# Substitutions in a minibinder against a MarR-family regulator

A proline at the start of a helix marks this site on the target, a bacterial transcriptional regulator of the MarR family. Around it lies a mixture of hydrophobic, polar and charged side chains.

Target sequence: MTEPTPEQIEKLATAFERFTRRFKVAEAAAVMQNSLNPLDIQALLFIDEHPECNLGDVARHLQVALTTMSSSADRLVRREMIERQRPEANRRSVALTITDKGQQVVAGYIDGYRASCKAMLRALDTVDQTEFLRITQQIAKYEG

Starting binder, 63 residues: MSFLFYSEDEAVAYLKLFKEQFIDENGEIDEAAKGEFYDLARYYYRGILSEEEIKRVVERVLA

In silico complex, binder last:
């Protein structure tokens, strides 16, 4: 298999730095508008995807301390973005459910992310757009 | 492998955007909040920066 050259690696790193900066700016704007931090947004995204998950599920997914996620959940509850409940089936655990307000925050974050993706694709003609999507899908599936 | 253009300066600038959320009305950060901020930094930079670099970045942000 052909090894990438140092020049190829440098060119990719340079392009990726510019590319990832766009996503960081969009993420920062979304979190600052809602007085959250990036971990809060990631927790909110996970809870949106996994209704009635518990705090441990979120902490394991994000690979952070349970105390950190407890603080994050407290913040999200205070801002009315999630609710806590004790399911009848297991009253010793606390289930987390996203609210309408939380879903609006998630939607705003996703819109910013999608806007960055749109800008990237608009830099390419149709043939390159098709190839870029194929290549990025291939890379996304690769375990490395 | 870390990106060539990835720097501690960029990490400091990015994390400063969130600093105010961990600071009380007197401009101070308690130990619990400091721990949470450190977890935030580690979430984004583990595998990119070493633990020593992450610690240095956090100290620079909170200075």
């Amino acid at each position: 298999m052909t090894e990438p050259t140092p020049e190829q690696i440098e060119k990719l790193a340079t392009a990726f730095e510019r590319f990832t900066r766009r996503f960081k700016v969009a993420e920062a704007a979304a979190v600052m508008q809602n007085s959250l931090n990036p971990l809060d947004i990631q927790a909110l995204l996970f809870i949106d995807e996994h209704p009635e998950c518990n705090l441990g599920d979120v902490a394991r997914h994000l690979q952070v301390a349970l105390t950190t996620m407890s603080s994050s959940a407290d913040r999200l509850v205070r801002r009315e973005m999630i609710e806590r409940q004790r399911p009848e089936a297991n009253r010793r655990s606390v289930a987390l459910t996203i609210t309408d307000k939380g879903q609006q925050v998630v939607a705003g974050y996703i819109d910013g992310y999608r806007a960055s993706c749109k800008a990237m694709l608009r830099a390419l003609d149709t043939v390159d757009q098709t190839e870029f999507l194929r290549i990025t899908q291939q890379i996304a599936k690769y375990e490395g | 492998m870390s990106f060539l253009f990835y720097s501690e300066d960029e990490a400091v600038a990015y994390l400063k955007l969130f600093k105010e959320q961990f600071i009380d009305e007197n401009g101070e950060i308690d130990e619990a909040a400091k721990g949470e901020f450190y977890d935030l930094a580690r979430y984004y930079y583990r595998g990119i920066l070493s633990e020593e670099e992450i610690k240095r970045v956090v100290e620079r942000v909170l200075a």

The binder meets the site mainly through its N-terminal loop and two helices, both of which touch that proline, target P38. All structures and binding effects here come from computational prediction, not from measurement. Each mutant is made from, and compared with, the incumbent, meaning the best design so far.

## 1. F3→I

Binder F3, in the N-terminal loop, rests against target A13. Carrying F3→I, the modelled complex appears about as stable as the incumbent, which stays. Isoleucine finds no lasting partner, suggesting that the A13 contact contributes little.

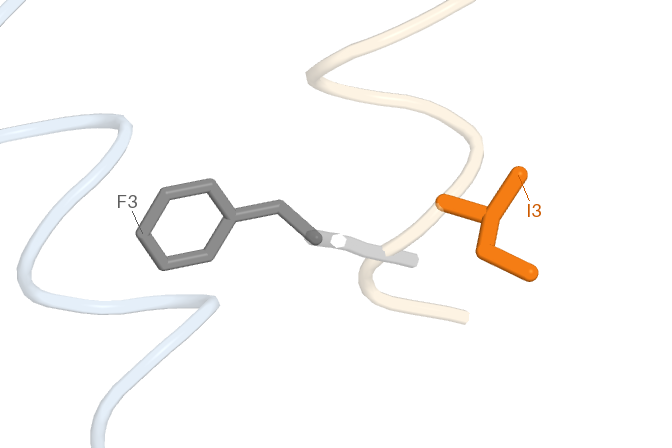
F3→I, with the old binder laid onto the new pose, the old side chain gray and the new one orange; target residues, otherwise blue, are too distant to draw. Each close-up shows one of several predicted models, with close polar atoms joined by dashes; the text counts only contacts that most of the models share.

## 2. F5→V

Binder F5, in the same loop, lies against target A13 and E17. Following F5→V, the binder is predicted to bind about as strongly as before, and F5 is retained. Valine only grazes E17, while binder R46 gains a hydrogen bond to target Q63. The ring may be dispensable, or that bond may compensate.

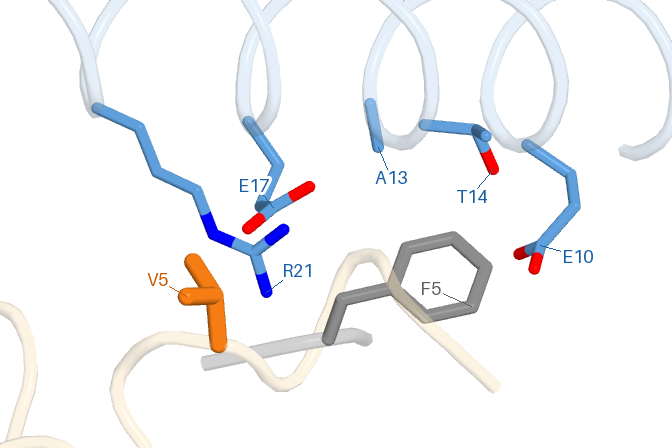
F5→V beside target E10, A13, T14, E17 and R21.

## 3. F18→Y and E36→Q

Binder F18, on helix 1, contacts target A28, M32, N37 and P38, while binder E36, on helix 2, forms a salt bridge with target R75. In this mutant, the predicted interaction is weakened, and both substitutions are dropped. The binder cannot be placed reliably. Burying a hydroxyl or losing the charge pair could each be responsible.

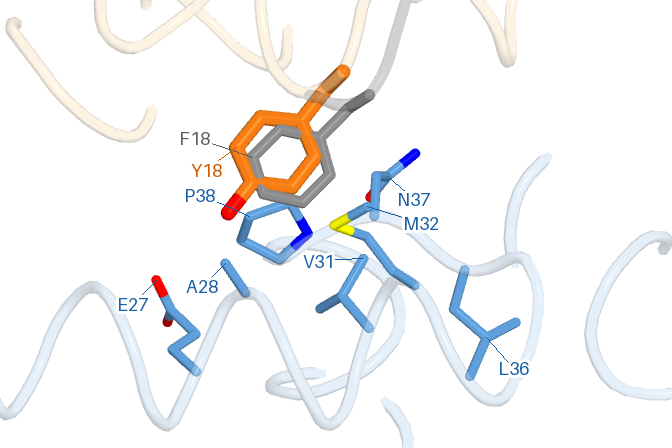
F18→Y among target E27, A28, V31, M32, L36, N37 and P38.

## 4. D39→T

Binder D39, on helix 2, touches and hydrogen-bonds to target T68. Swapped into the incumbent, D39→T impairs predicted binding and is discarded. The resulting pose is uncertain, but neutral, branched threonine probably cannot reproduce the carboxylate's hydrogen bonding.

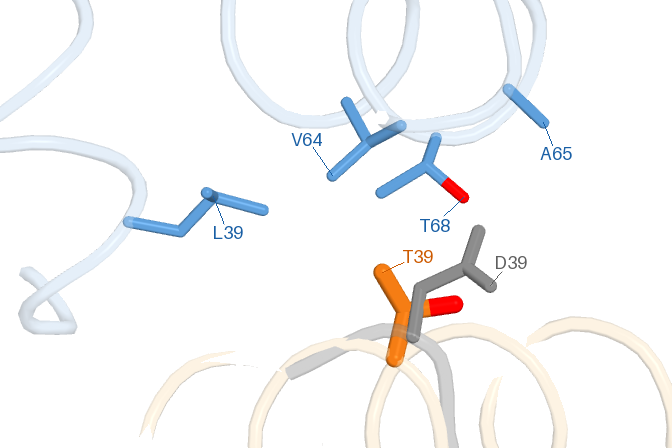
D39→T near target L39, V64, A65 and T68.

## 5. Y43→V

Binder Y43, on helix 2, leans on target L39, Q42 and L62. Under Y43→V, the computed affinity moves upward, and this mutant becomes the incumbent.

Valine keeps the L39 and Q42 contacts. Binder Y14 now reaches target P38, and binder Q21 and L40 gain contacts with target N37, although binder F18 leaves target A28. A smaller side chain may let both helices settle better around the proline.

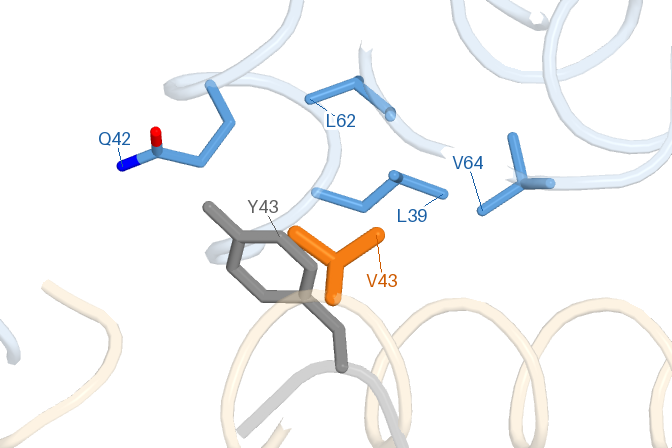
Y43→V facing target L39, Q42, L62 and V64.

## 6. K34→A and Y45→F

Binder K34 and Y45 lie on helix 2, neither in steady contact with the target. Carrying both substitutions, the modelled complex appears far more stable than the incumbent and replaces it.

Neither new residue engages the target. Elsewhere, the backbone of binder F5 gains a hydrogen bond to target K24, and binder R46 loses one to the backbone of target Q63. These shifts hardly explain so large a gain. Helix-friendly alanine or the more hydrophobic phenylalanine might stabilize the binder's fold, but their effects cannot be separated.

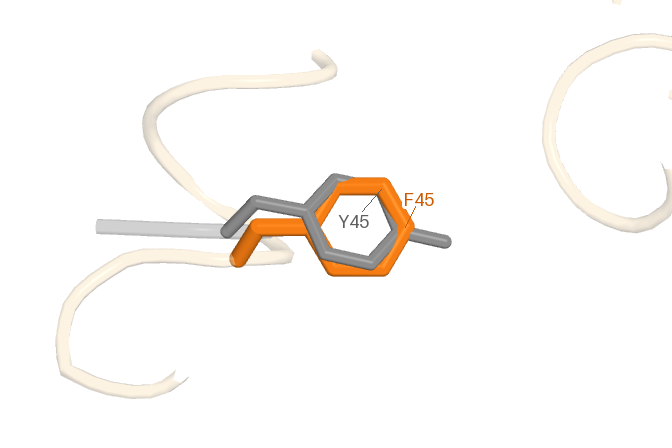
Y45→F, with no target residue near enough to draw.

## 7. E36→L

In the incumbent, binder E36 rests against target T68. Following E36→L, the binder is predicted to bind far more weakly, so glutamate stays. Leucine still touches T68 and binder L4 gains target T20, but binder D39 loses its hydrogen bond to the backbone of target A65. That loss may matter, as may removing a negative charge near target R75.

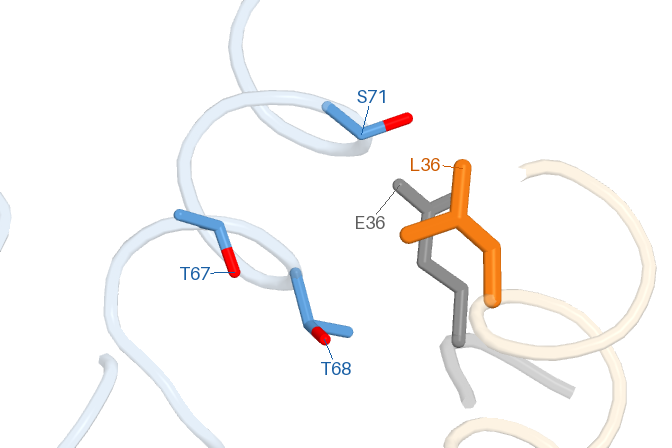
E36→L alongside target T67, T68 and S71.

## 8. Y6→L and F18→E

Binder Y6, in the N-terminal loop, lies along target K24, and binder F18 covers target V31, M32, N37 and P38. In this mutant, the predicted interaction is greatly weakened, and the incumbent stands. No dependable pose emerges. A carboxylate on a largely hydrophobic patch is a plausible cause, though losing the Y6 ring may contribute.

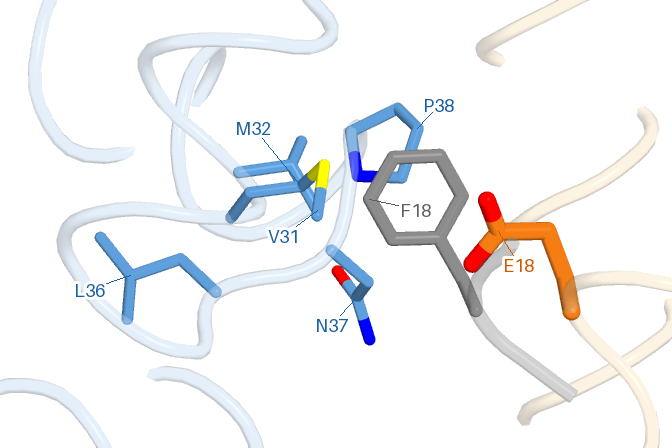
F18→E with target V31, M32, L36, N37 and P38.

## 9. L40→S

Binder L40, on helix 2, nestles against target N37, P38 and L39. Swapped into the incumbent, L40→S severely impairs predicted binding and is not kept. The binder's placement becomes doubtful, perhaps because small, polar serine cannot cover this surface.

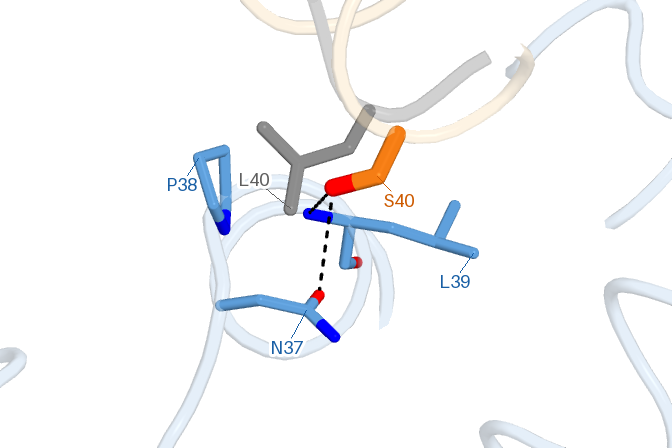
L40→S opposite target N37, P38 and L39.

## 10. L40→H

Histidine now replaces the same binder leucine over target N37, P38 and L39. Under L40→H, the computed affinity moves sharply downward, and leucine remains. The new contacts cannot be assigned with confidence. Bulk alone seems insufficient, since a flat, polar ring is a poor stand-in for an aliphatic side chain.

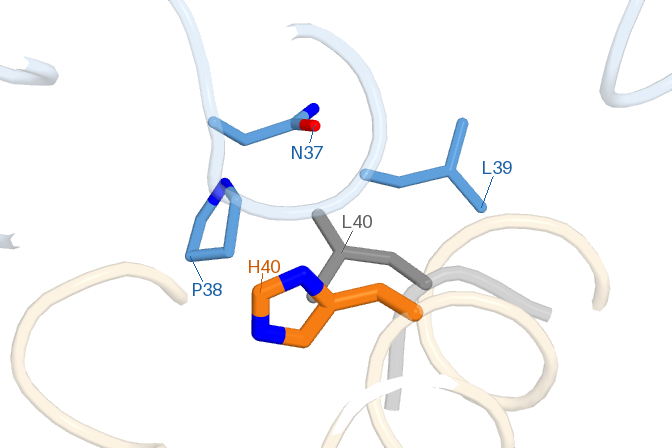
L40→H next to target N37, P38 and L39.

## 11. A34→K and V43→F

Binder A34 has no steady target partner, while binder V43 currently touches target L39, Q42 and L62. Carrying both substitutions, the modelled complex appears less stable than the incumbent, so neither is adopted.

Lysine stays clear of the target. Phenylalanine adds target V64, but binder D39 loses both its contact with V64 and its bond to the backbone of target A65. The ring may crowd the aspartate aside, although the restored lysine could also carry a cost.

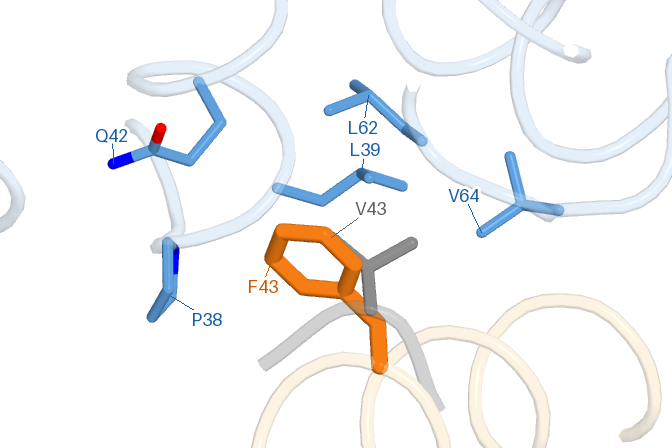
V43→F among target P38, L39, Q42, L62 and V64.

## 12. F18→L and V43→H

Binder F18 sits on target V31, M32, N37 and P38, and binder V43 on target L39, Q42 and L62. In this mutant, the predicted interaction is much weakened, and the pair is set aside. With no trustworthy pose, the cause is open. Reduced hydrophobic coverage at 18 and a polar ring at 43 are both candidates.

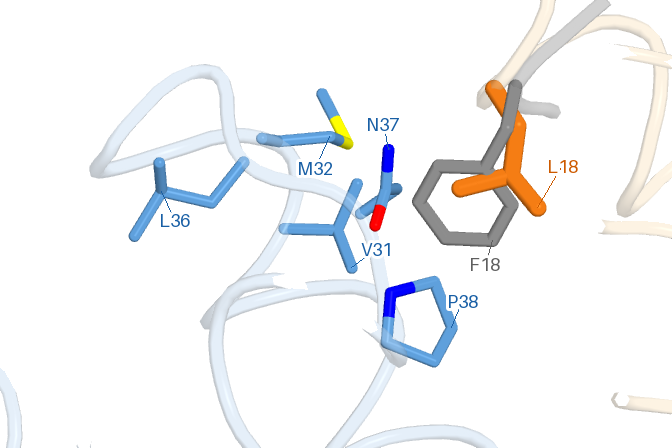
F18→L near target V31, M32, L36, N37 and P38.

## 13. Y6→W and D39→R

Binder Y6 contacts target K24. Binder D39 touches target V64 and T68, hydrogen-bonding to T68 and the A65 backbone. Swapped into the incumbent, the substitutions badly impair predicted binding and are dropped. The binding geometry is unresolved. Arginine cannot accept hydrogen bonds as aspartate does, which is a likely problem, but the bulkier tryptophan may share the blame.

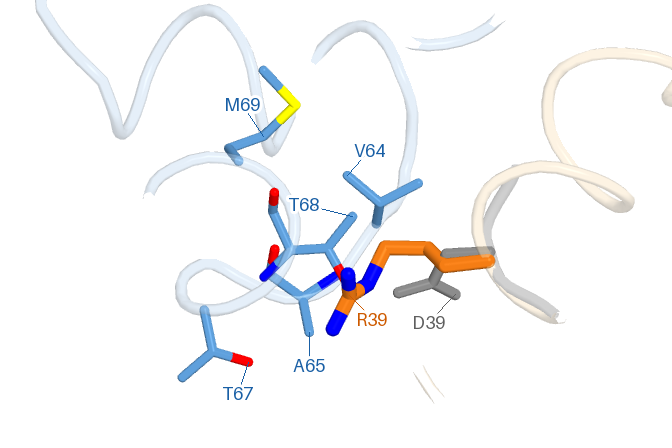
D39→R, with the mutant laid onto the earlier design's pose, beside target V64, A65, T67, T68 and M69.

## 14. Y44→R

Binder Y44, on helix 2, hydrogen-bonds to target E27 and lies against both E27 and P38. Under Y44→R, the computed affinity moves upward, making this mutant the incumbent.

Arginine keeps the P38 contact and forms a salt bridge with E27. Binder Y14 also gains a hydrogen bond to E27, and binder F3 reaches target F16. Arginine probably suits this spot because its long stem can lie on the proline while its positive tip meets the carboxylate.

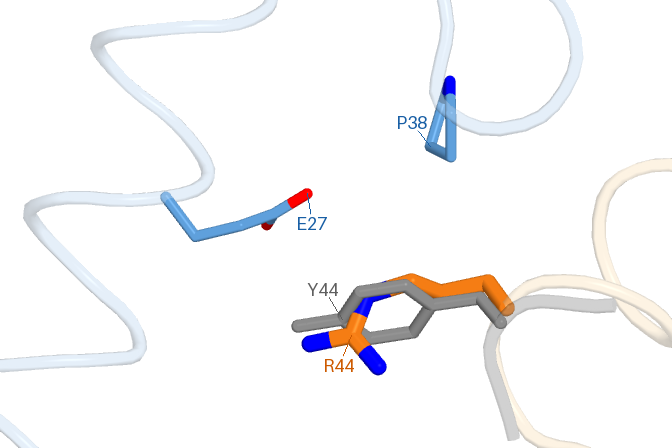
Y44→R with target E27 and P38.

## 15. G35→N

Binder G35, on helix 2, only brushes target T68. Carrying G35→N, the modelled complex appears about as stable as the incumbent, and glycine stays. Asparagine is similarly peripheral, which may explain the tolerance. A new hydrogen bond from binder E36 to target S71 brings no evident benefit.

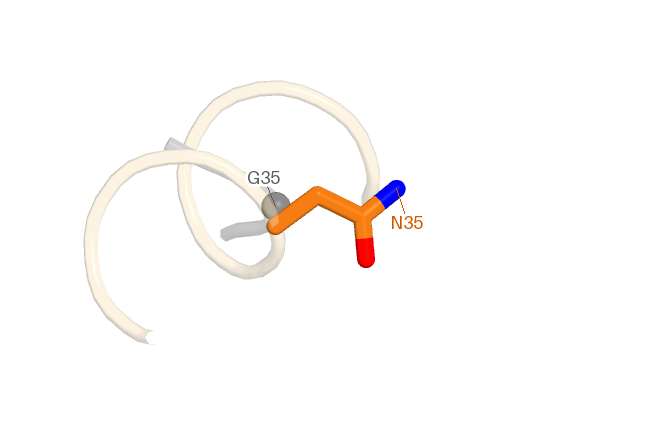
G35→N, with no target residue within drawing distance.

## 16. F18→L

Binder F18 now spans target V31, M32, L36, N37 and P38. Following F18→L alone, the binder is predicted to bind more weakly, so phenylalanine is retained. Leucine holds V31, N37 and P38 but loses M32 and L36, and contacts shift along the binder's N-terminal loop and helix 1. Covering this patch seems to take the ring's breadth as well as its hydrophobicity.

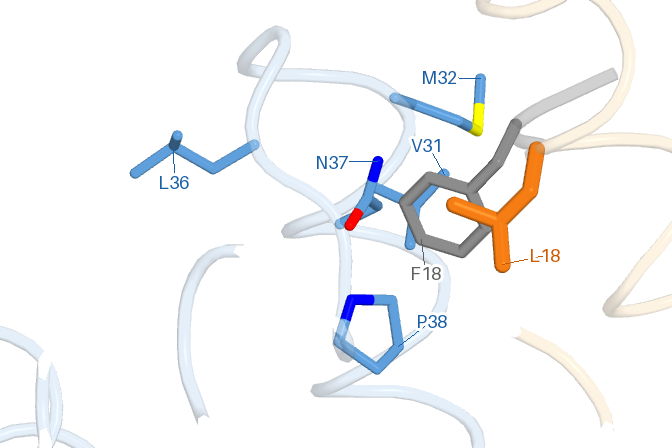
F18→L facing target V31, M32, L36, N37 and P38.

## 17. L40→V

Binder L40 still rests on target N37, P38 and L39. In the L40→V mutant, the predicted interaction is roughly preserved, and the incumbent stands. Valine keeps the same partners, and binder V43 regains contact with target L39. Unlike serine and histidine, valine is aliphatic, which appears to matter more than exact length.

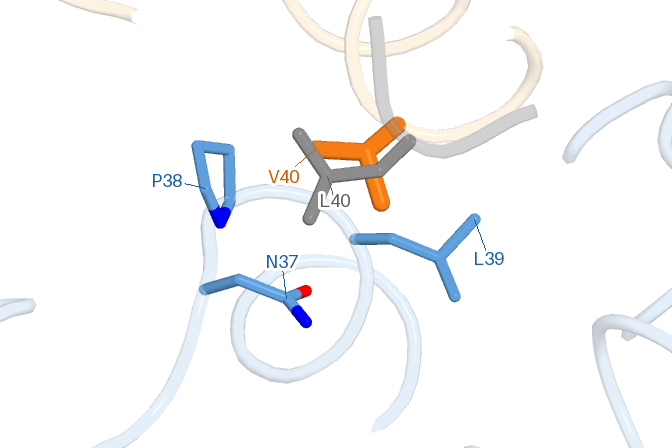
L40→V beside target N37, P38 and L39.

## The resulting design

The best design overall is mutant 14, which carries K34→A, Y43→V, Y44→R and Y45→F. It is predicted to bind far better than the starting binder, and its interface is modelled with confidence.

Final sequence: MSFLFYSEDEAVAYLKLFKEQFIDENGEIDEAAAGEFYDLARVRFRGILSEEEIKRVVERVLA

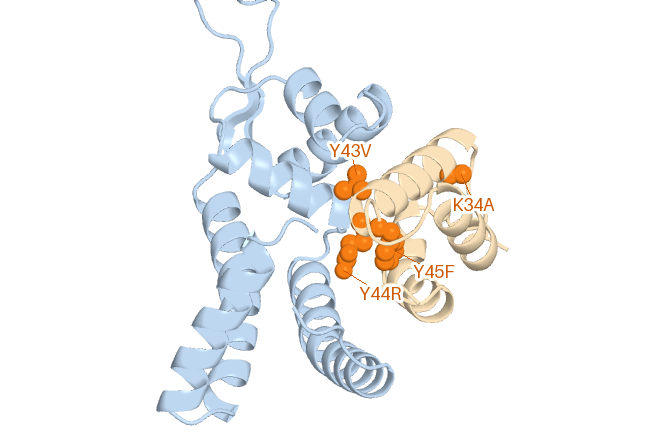
The whole final complex, with the target pale blue, the binder pale orange and side chains that differ from the start as orange spheres.

## What this target wants from a binder

The predictions favor hydrophobic cover around target P38, with phenylalanine at binder position 18 and leucine or valine at 40. Nearby, they prefer compact valine at 43 and arginine at 44, which pairs with target E27. They also favor aspartate at binder 39, hydrogen-bonded to target T68 and the A65 backbone, and glutamate at binder 36, near target R75. Binder Y14 and Q21 supply further hydrogen bonds but remain untested.

Away from the interface, binder A34 and F45 are favored as a pair. Positions 3, 5 and 35 tolerate the substitutions tried.

The predictions argue against polar side chains at binder 40, leucine at 18 or 36, and threonine at 39. Rings at 43, polar groups at 18 and positive charge at 39 also look unfavorable, though that evidence comes mostly or wholly from paired substitutions.